The target is an HPt domain-containing protein from Telmatospirillum siberiense.

Target sequence: MMKVGQMTSWNSEKILDPGPLTEAFGSIDADARKTLELFLTSTRPLLGALQMKLLTGDLSGAAAAAHSAKGAANVTGAFRLGSLCAEICTLLRQGDGERAQALAIGLPDAFAEVQEAIRRL

Starting binder sequence: MSPELRRALLDSLDFYGPAMELLRRRGREKGVRAFAEEFADLLRRNPGSPASREGRRRLSPENLAAVEEVLRE

Predicted starting complex, target first:
Amino acid sequence: MMKVGQMTSWNSEKILDPGPLTEAFGSIDADARKTLELFLTSTRPLLGALQMKLLTGDLSGAAAAAHSAKGAANVTGAFRLGSLCAEICTLLRQGDGERAQALAIGLPDAFAEVQEAIRRL
Amino acid sequence: MSPELRRALLDSLDFYGPAMELLRRRGREKGVRAFAEEFADLLRRNPGSPASREGRRRLSPENLAAVEEVLRE
Repeated sequence: MMKVGQMTSWNSEKILDPGPLTEAFGSIDADARKTLELFLTSTRPLLGALQMKLLTGDLSGAAAAAHSAKGAANVTGAFRLGSLCAEICTLLRQGDGERAQALAIGLPDAFAEVQEAIRRL
Repeated sequence: MSPELRRALLDSLDFYGPAMELLRRRGREKGVRAFAEEFADLLRRNPGSPASREGRRRLSPENLAAVEEVLRE
């Protein structure tokens, strides 16, 4: 039924689900908030590297960066950003740099949504 | 490995290491395991990488043991 290109339901995922960090820390306490800040500071350069590697045609390097960003986003609860990175990674591993680049246009806005959601916690 | 990929993997250590340390200090072993599993997955996708060697240097002995336990599975 579903095709690879029709797996783009990433924008229906939650921007930031407090569940993963609540389970990990017991509550959204100061340590959970520090972990969210670590996520932002570590992931911003990863997304920059992902975009640079797409521009230079390094699809395997871009896929590695996307995979890393996806993992961090998922343990943090940033499921929309994580799903976007997962879709990009899948397309890159299939060799579809064009569709990966098209999806990557959404990365800055998806990251900004996480930053704003963290602010409102 | 390209310099950009190396930096990206090292940036992941700047997330996973400190996060696992915060959880361990709180006795949150399931949380440590969850983060260790995601980092181990990243390392499995990049076997023999400089990031794997750097992780052994930068992680506390307890957090390194947690990651290595997952990798042995």

Every structure and binding outcome here comes from computation, not from experiment.

The first candidate puts phenylalanine in place of Tyr16 on the binder's first helix and tryptophan in place of Phe35 on its second. Together they produce a large loss in predicted binding. Phe16 lies against target Gly71, Ala72 and Val75 but lacks the hydroxyl that hydrogen-bonds to the Ala72 backbone. Trp35 keeps the contacts with target Leu21, Thr35 and Val75 and adds Phe25. The missing bond or the bulkier ring could be responsible, and the starting design remains the baseline.

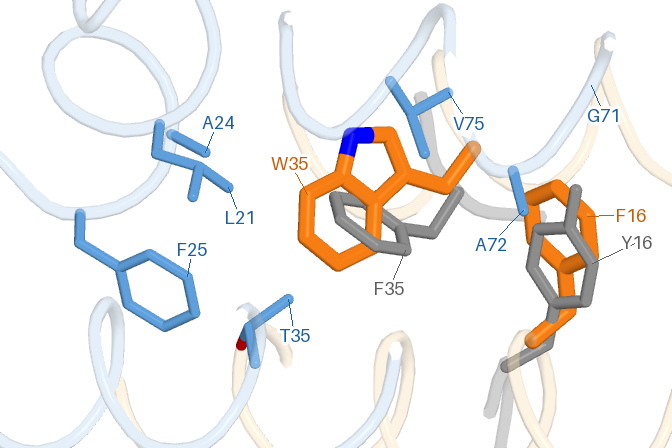
Tryptophan in place of Phe35 and phenylalanine in place of Tyr16, with old side chains gray, new ones orange and target residues, including Leu21, Ala72 and Val75, blue. The close-ups each come from a single predicted structure, whose polar contacts are dashed; the description keeps to bonds found in a majority of the models.

Under proline in place of Asp11, alanine in place of Leu43 and aspartate in place of Asn46, predicted affinity moves downward. Pro11 sits closer against target Ser42 and Pro45, Asp46 forms a salt bridge with target Arg93, and position 43 has no lasting contact either way. However, the binder loses its contacts with target Lys53, Leu46 and Ser68, possibly because proline distorts the first helix. The baseline stays.

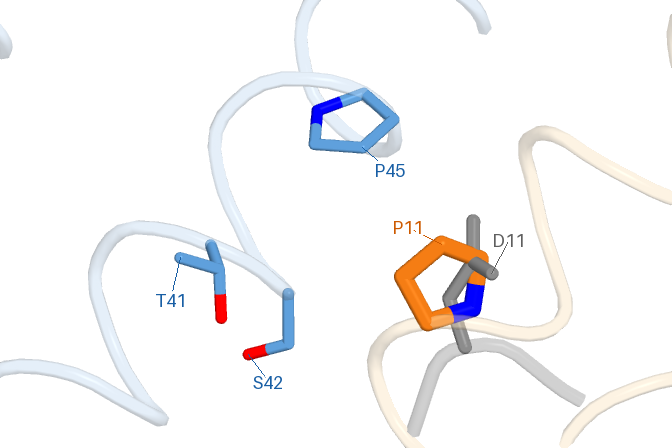
Proline in place of Asp11, beside target Ser42 and Pro45.

Isoleucine in place of Ala8, with arginine in place of Ala34, is predicted to be affinity-enhancing. On the first helix, Ala8 touches target Leu46, whereas the larger Ile8 reaches Lys53, Gly61, Ala64 and Ala65. On the second, Arg34 rests against target Val75, which alanine only grazes. Both longer side chains plausibly cover more nonpolar surface, and this candidate becomes the baseline.

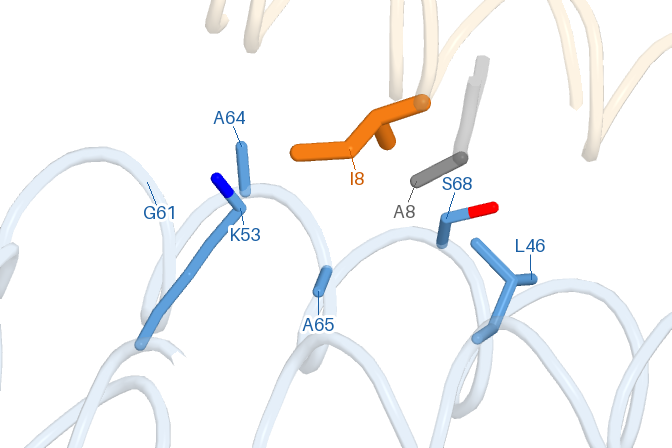
Isoleucine in place of Ala8, with target Leu46, Lys53, Gly61, Ala64 and Ala65.

I read glutamine in place of Ser12, with histidine in place of Leu42, as a gain for predicted binding. Gln12 gives up serine's hydrogen bond to target Ser68, but His42 supplies one from the second helix, where leucine offers only packing. Binder Arg45 also gains a hydrogen bond to target His67. Polar partners may suit this polar patch, although neither mutation is tested alone. Both enter the baseline.

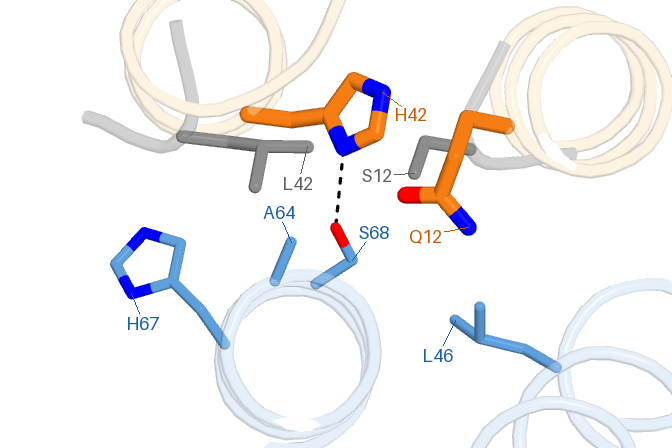
Histidine in place of Leu42 and glutamine in place of Ser12, near target His67 and Ser68.

The variant with valine in place of Gln12, glutamate in place of Pro18 and arginine in place of Glu38 gives a predicted affinity gain. Val12 makes only light contacts, and Glu18 meets target Leu38 as proline does. Arg38 extends its predecessor's contact with target Gly71 to Val75, while binder Ser2 and Leu5 engage target Lys53. Arginine's long aliphatic stem may help, as may removing a helical proline. All three mutations are carried forward.

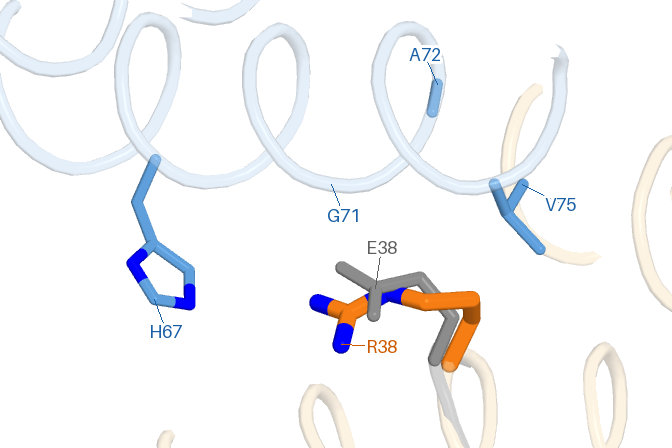
Arginine in place of Glu38, near target Gly71 and Val75.

Introduced into the baseline, proline in place of Phe35, methionine in place of Asp41 and leucine in place of Arg45 produce a large loss in predicted binding. The complex cannot be modelled reliably, so the new contacts are unknown. The mutations remove an aromatic ring and both hydrogen-bond partners of target His67, and proline may also disrupt the second helix. None is kept.

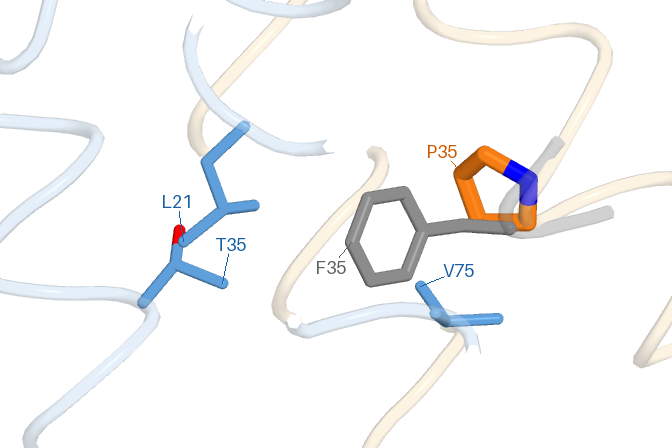
Proline in place of Phe35, with target Leu21, Thr35 and Val75.

Under isoleucine in place of Leu9 and glutamine in place of Arg45, predicted affinity hardly moves. Ile9 brushes target Leu46, Ala64 and Ser68 just as leucine does. Gln45 stays against target His67 without the hydrogen bond, which suggests that this bond is dispensable. The baseline is unchanged.

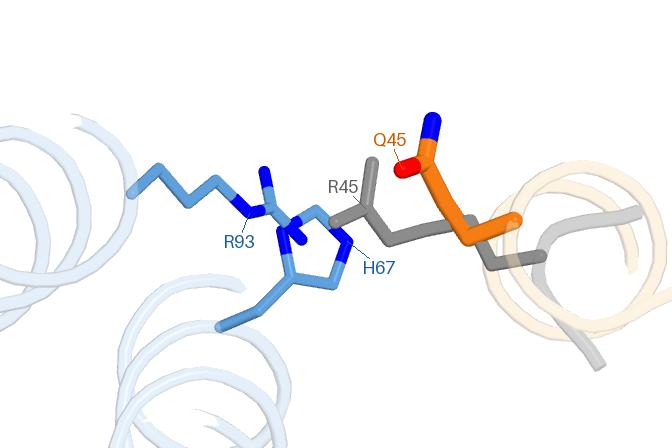
Glutamine in place of Arg45, near target His67 and Arg93.

Threonine in place of both Phe15 and Tyr16, with glutamine in place of Asp41, is predicted to be strongly affinity-reducing. Phe15 spans target Thr35, Leu38 and Phe39, but Thr15 reaches only Leu38. Thr16 has no stable contact, and both hydrogen bonds to target His67 disappear. Threonine is probably too short to replace either ring, though the three effects cannot be separated. The baseline holds.

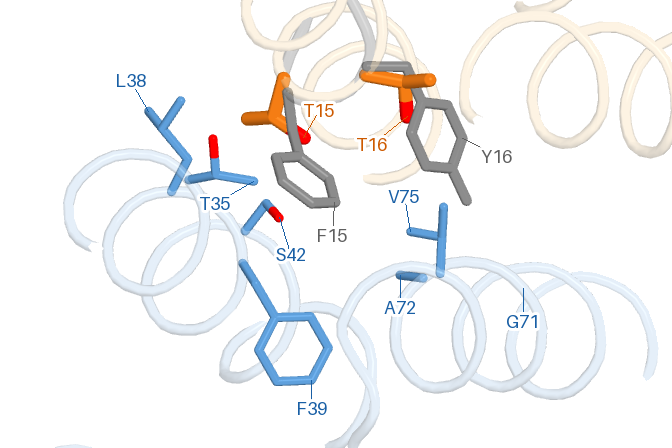
Threonine in place of Phe15 and Tyr16, with target Thr35, Leu38, Phe39 and Ala72.

As I see it, methionine in place of Tyr16, valine in place of Phe35 and lysine in place of Arg45 amount to a large loss for predicted binding. Met16 touches target Gly71 but loses the bond to Ala72, and Val35 only skims target Val75. Lys45 loses the bond to target His67 and puts positive charge near Arg93. Since glutamine is tolerated at 45, the aromatic losses seem the likelier causes. The candidate is dropped.

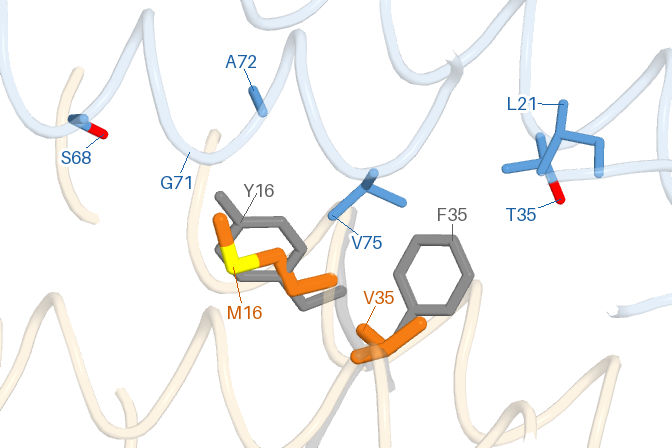
Methionine in place of Tyr16 and valine in place of Phe35, with target Leu21, Gly71, Ala72 and Val75.

The variant with glutamine in place of Met1 and asparagine in place of Leu23 is predicted to bind about as well as the baseline, which stays. Position 1 only grazes target Ala64 in either form. Asn23 keeps target Phe25 but releases Ala24. Binder Arg26 loses its salt bridge to target Asp29, while binder Arg28 gains bridges to Asp29 and Asp31, so the neighboring arginines may compensate for each other.

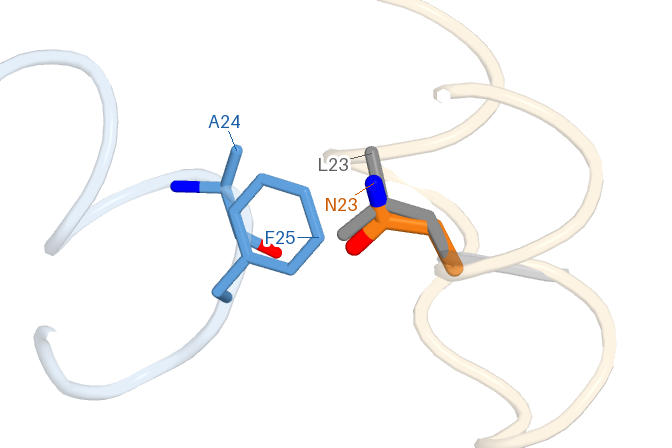
Asparagine in place of Leu23, beside target Ala24 and Phe25.

Tyrosine in place of both Arg28 and Phe35 produces no net change in predicted binding. Tyr28, in the loop after the first helix, keeps target Phe25 but drops the hydrogen bonds to the Glu23 and Ala24 backbone. Tyr35 retains only target Val75, while binder Arg34 gains a salt bridge to Glu23. A ring of phenylalanine's size appears acceptable at 35 even with fewer contacts. Neither mutation is adopted.

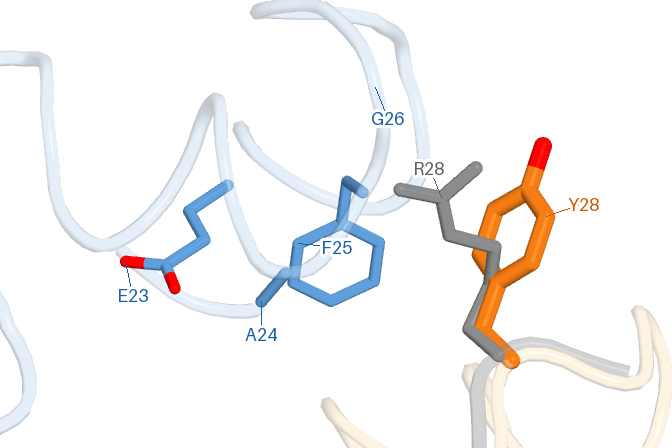
Tyrosine in place of Arg28, near target Glu23, Ala24 and Phe25.

Under threonine in place of Leu23 and glutamine in place of Phe35, predicted affinity moves sharply downward. No dependable bound structure emerges, so there are no new contacts to compare. Position 23 has already accepted polar asparagine, which points toward the loss of the ring among target Leu21, Thr35 and Val75, a largely nonpolar site for an amide. The baseline stands.

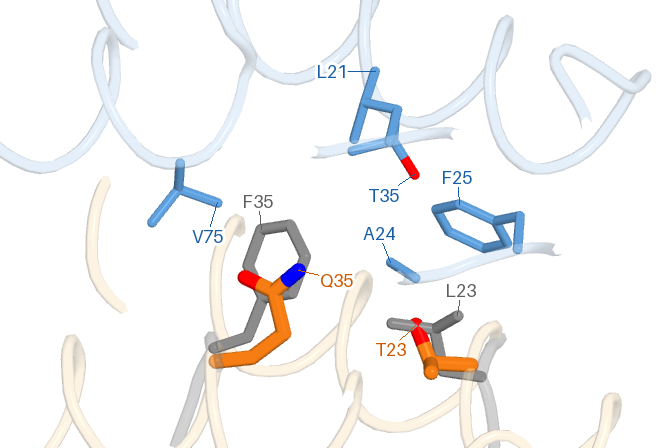
Glutamine in place of Phe35 and threonine in place of Leu23, with target Leu21, Phe25, Thr35 and Val75.

Histidine in place of Tyr16, leucine in place of Arg38 and glutamine in place of Arg45 are together predicted to be affinity-reducing. Leu38 preserves the contacts with target Gly71 and Val75, and Gln45 behaves as before. His16 still touches target Ala72 but does not bond to its backbone. That bond is again a plausible cause, although losing arginine at 38 may contribute. The mutations are discarded.

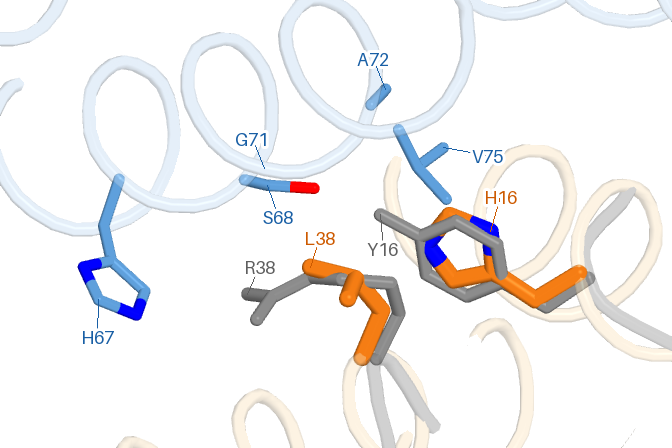
Histidine in place of Tyr16 and leucine in place of Arg38, near target Gly71, Ala72 and Val75.

To my eye, threonine in place of Leu5 with methionine in place of Phe15 is a non-event for predicted binding. Thr5 pulls back from target Lys53 and Gly61, and binder Ser2 loses its bond to Lys53. Met15 gives up target Thr35 but keeps Leu38 and Phe39, suggesting that a long hydrophobic chain can stand in for the ring. The baseline carries on.

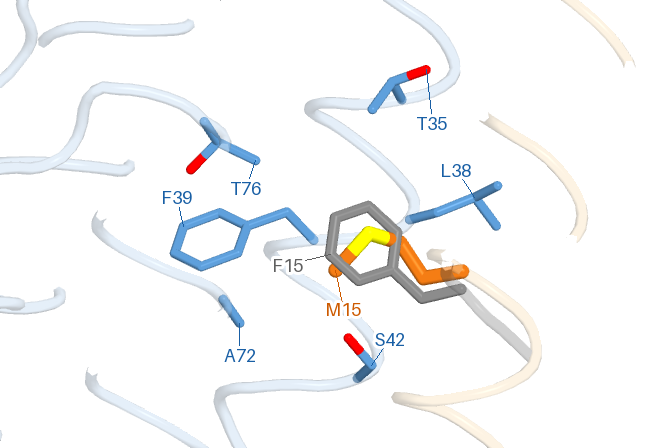
Methionine in place of Phe15, with target Thr35, Leu38 and Phe39.

The variant with glutamine in place of Asp11 and alanine in place of Leu22 comes out level in predicted affinity. Position 11 remains only lightly engaged near target Ser42. Ala22 gives up nearly all of leucine's packing against target Phe25, Asp31 and Lys34, so those contacts apparently add little. The baseline is retained.

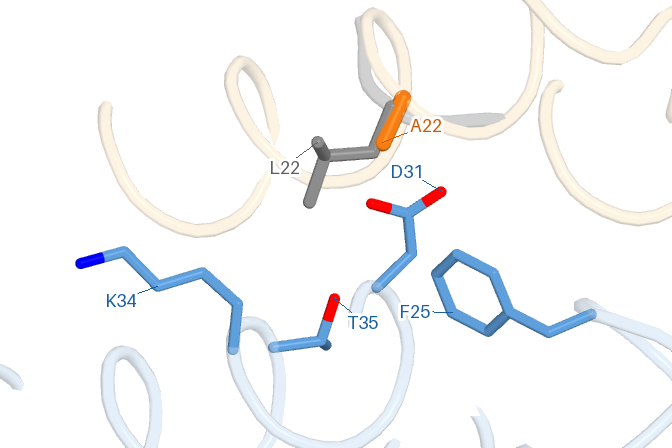
Alanine in place of Leu22, near target Phe25, Asp31 and Lys34.

Introduced into the baseline, leucine in place of Val12, serine in place of Phe35 and proline in place of Arg38 produce a large loss in predicted binding. Leu12 settles against target Ser68, but Ser35 hardly reaches Val75 and Pro38 loses Gly71. Removing the ring and placing proline in the same helix could each do harm. The candidate is set aside.

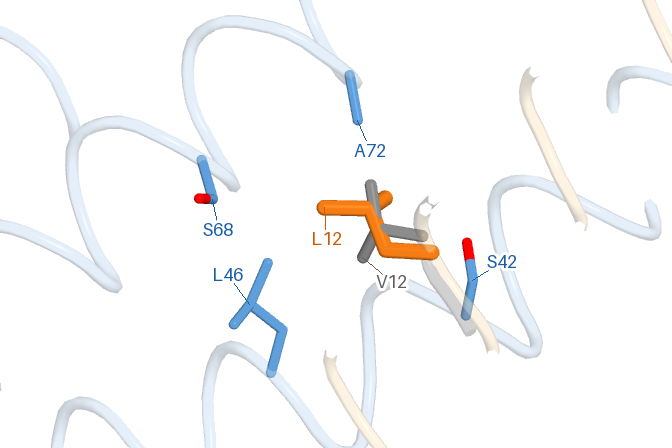
Leucine in place of Val12, with target Ser42, Leu46, Ser68 and Ala72.

Under arginine in place of Leu22 and serine in place of Arg28, predicted affinity stays about the same. Arg22 trades contact with target Phe25 for a salt bridge to Asp31. Ser28 keeps one backbone hydrogen bond, to target Ala24, and binder Arg34 pairs with target Glu23. This region seems to accept several polar arrangements. The baseline does not change.

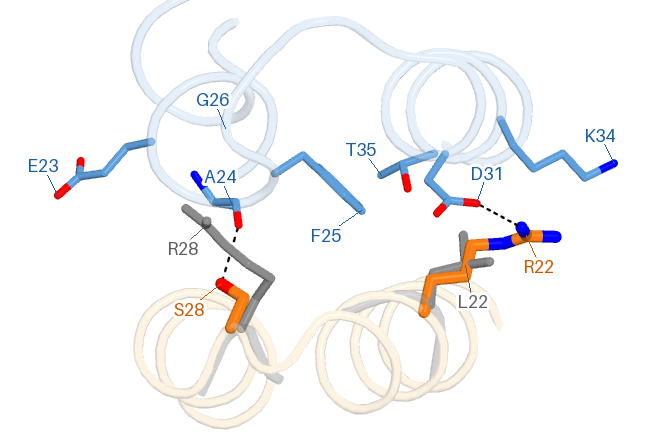
Arginine in place of Leu22 and serine in place of Arg28, near target Ala24, Phe25 and Asp31.

Valine in place of Phe15, with histidine in place of Leu22, is predicted to be strongly affinity-reducing. Val15, like threonine, reaches target Leu38 but neither Thr35 nor Phe39. His22 touches only target Asp31. Because position 22 tolerates both alanine and arginine, the short side chain at 15 is the more probable cause. Neither mutation is kept.

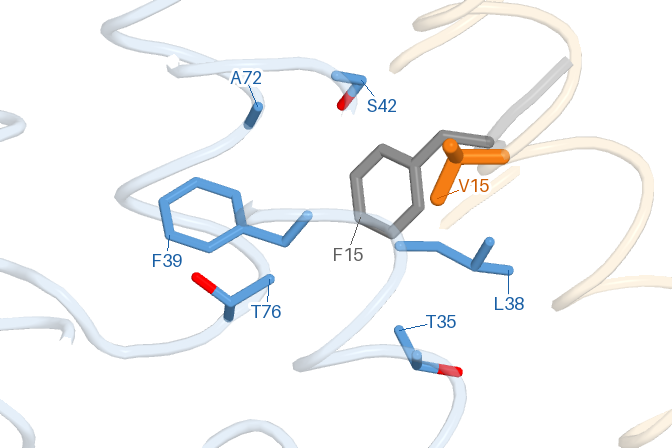
Valine in place of Phe15, with target Thr35, Leu38 and Phe39.

The best design overall is the fifth candidate, which carries Ile8, Val12, Glu18, Arg34, Arg38 and His42. It is predicted to bind far better than the start, with a confidently modelled interface.

Final binder sequence: MSPELRRILLDVLDFYGEAMELLRRRGREKGVRRFAERFADHLRRNPGSPASREGRRRLSPENLAAVEEVLRE

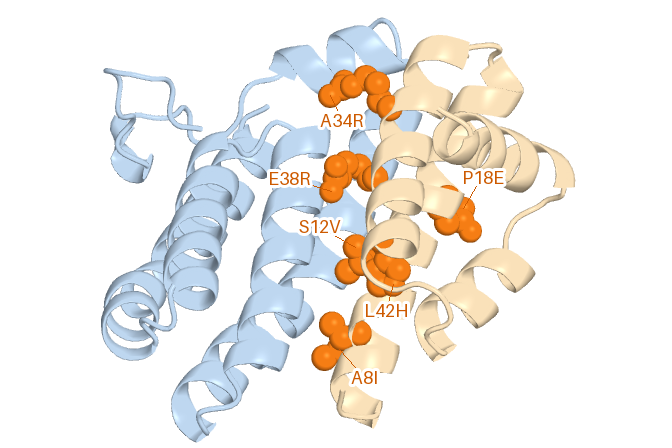
The whole final complex, with the target pale blue, the binder pale orange and side chains that differ from the start as orange spheres.

The predictions favor an interface carried by binder positions 15, 16 and 35, although this is inferred from combined mutations. Position 15 wants a long hydrophobic side chain, phenylalanine or methionine, that reaches target Leu38 and Phe39. Position 16 wants tyrosine, bonded to the target's Ala72 backbone, since every candidate replacing it fares worse. Position 35 wants phenylalanine or tyrosine against target Val75.

Around this core, the predictions favor the binder residues that arrive with the gains. In the final model, Ile8 rests on target Pro45 and Leu46, Glu18 on Leu38, Arg34 on Pro20, and Arg38 on Gly71 and Val75. Val12 and His42 come with gains too, but show no firm contact there. Binder Asp41 and Arg45 bond to target His67, though glutamine can serve at 45. Binder positions 22, 23 and 28, near target Phe25, are more permissive, and extra salt bridges there bring no clear benefit.

The predictions disfavor short branched residues at 15, loss of the tyrosine at 16, and nonaromatic residues at 35. Tryptophan at 35 is also suspect, and every candidate that adds a proline to a helix is predicted to bind less well.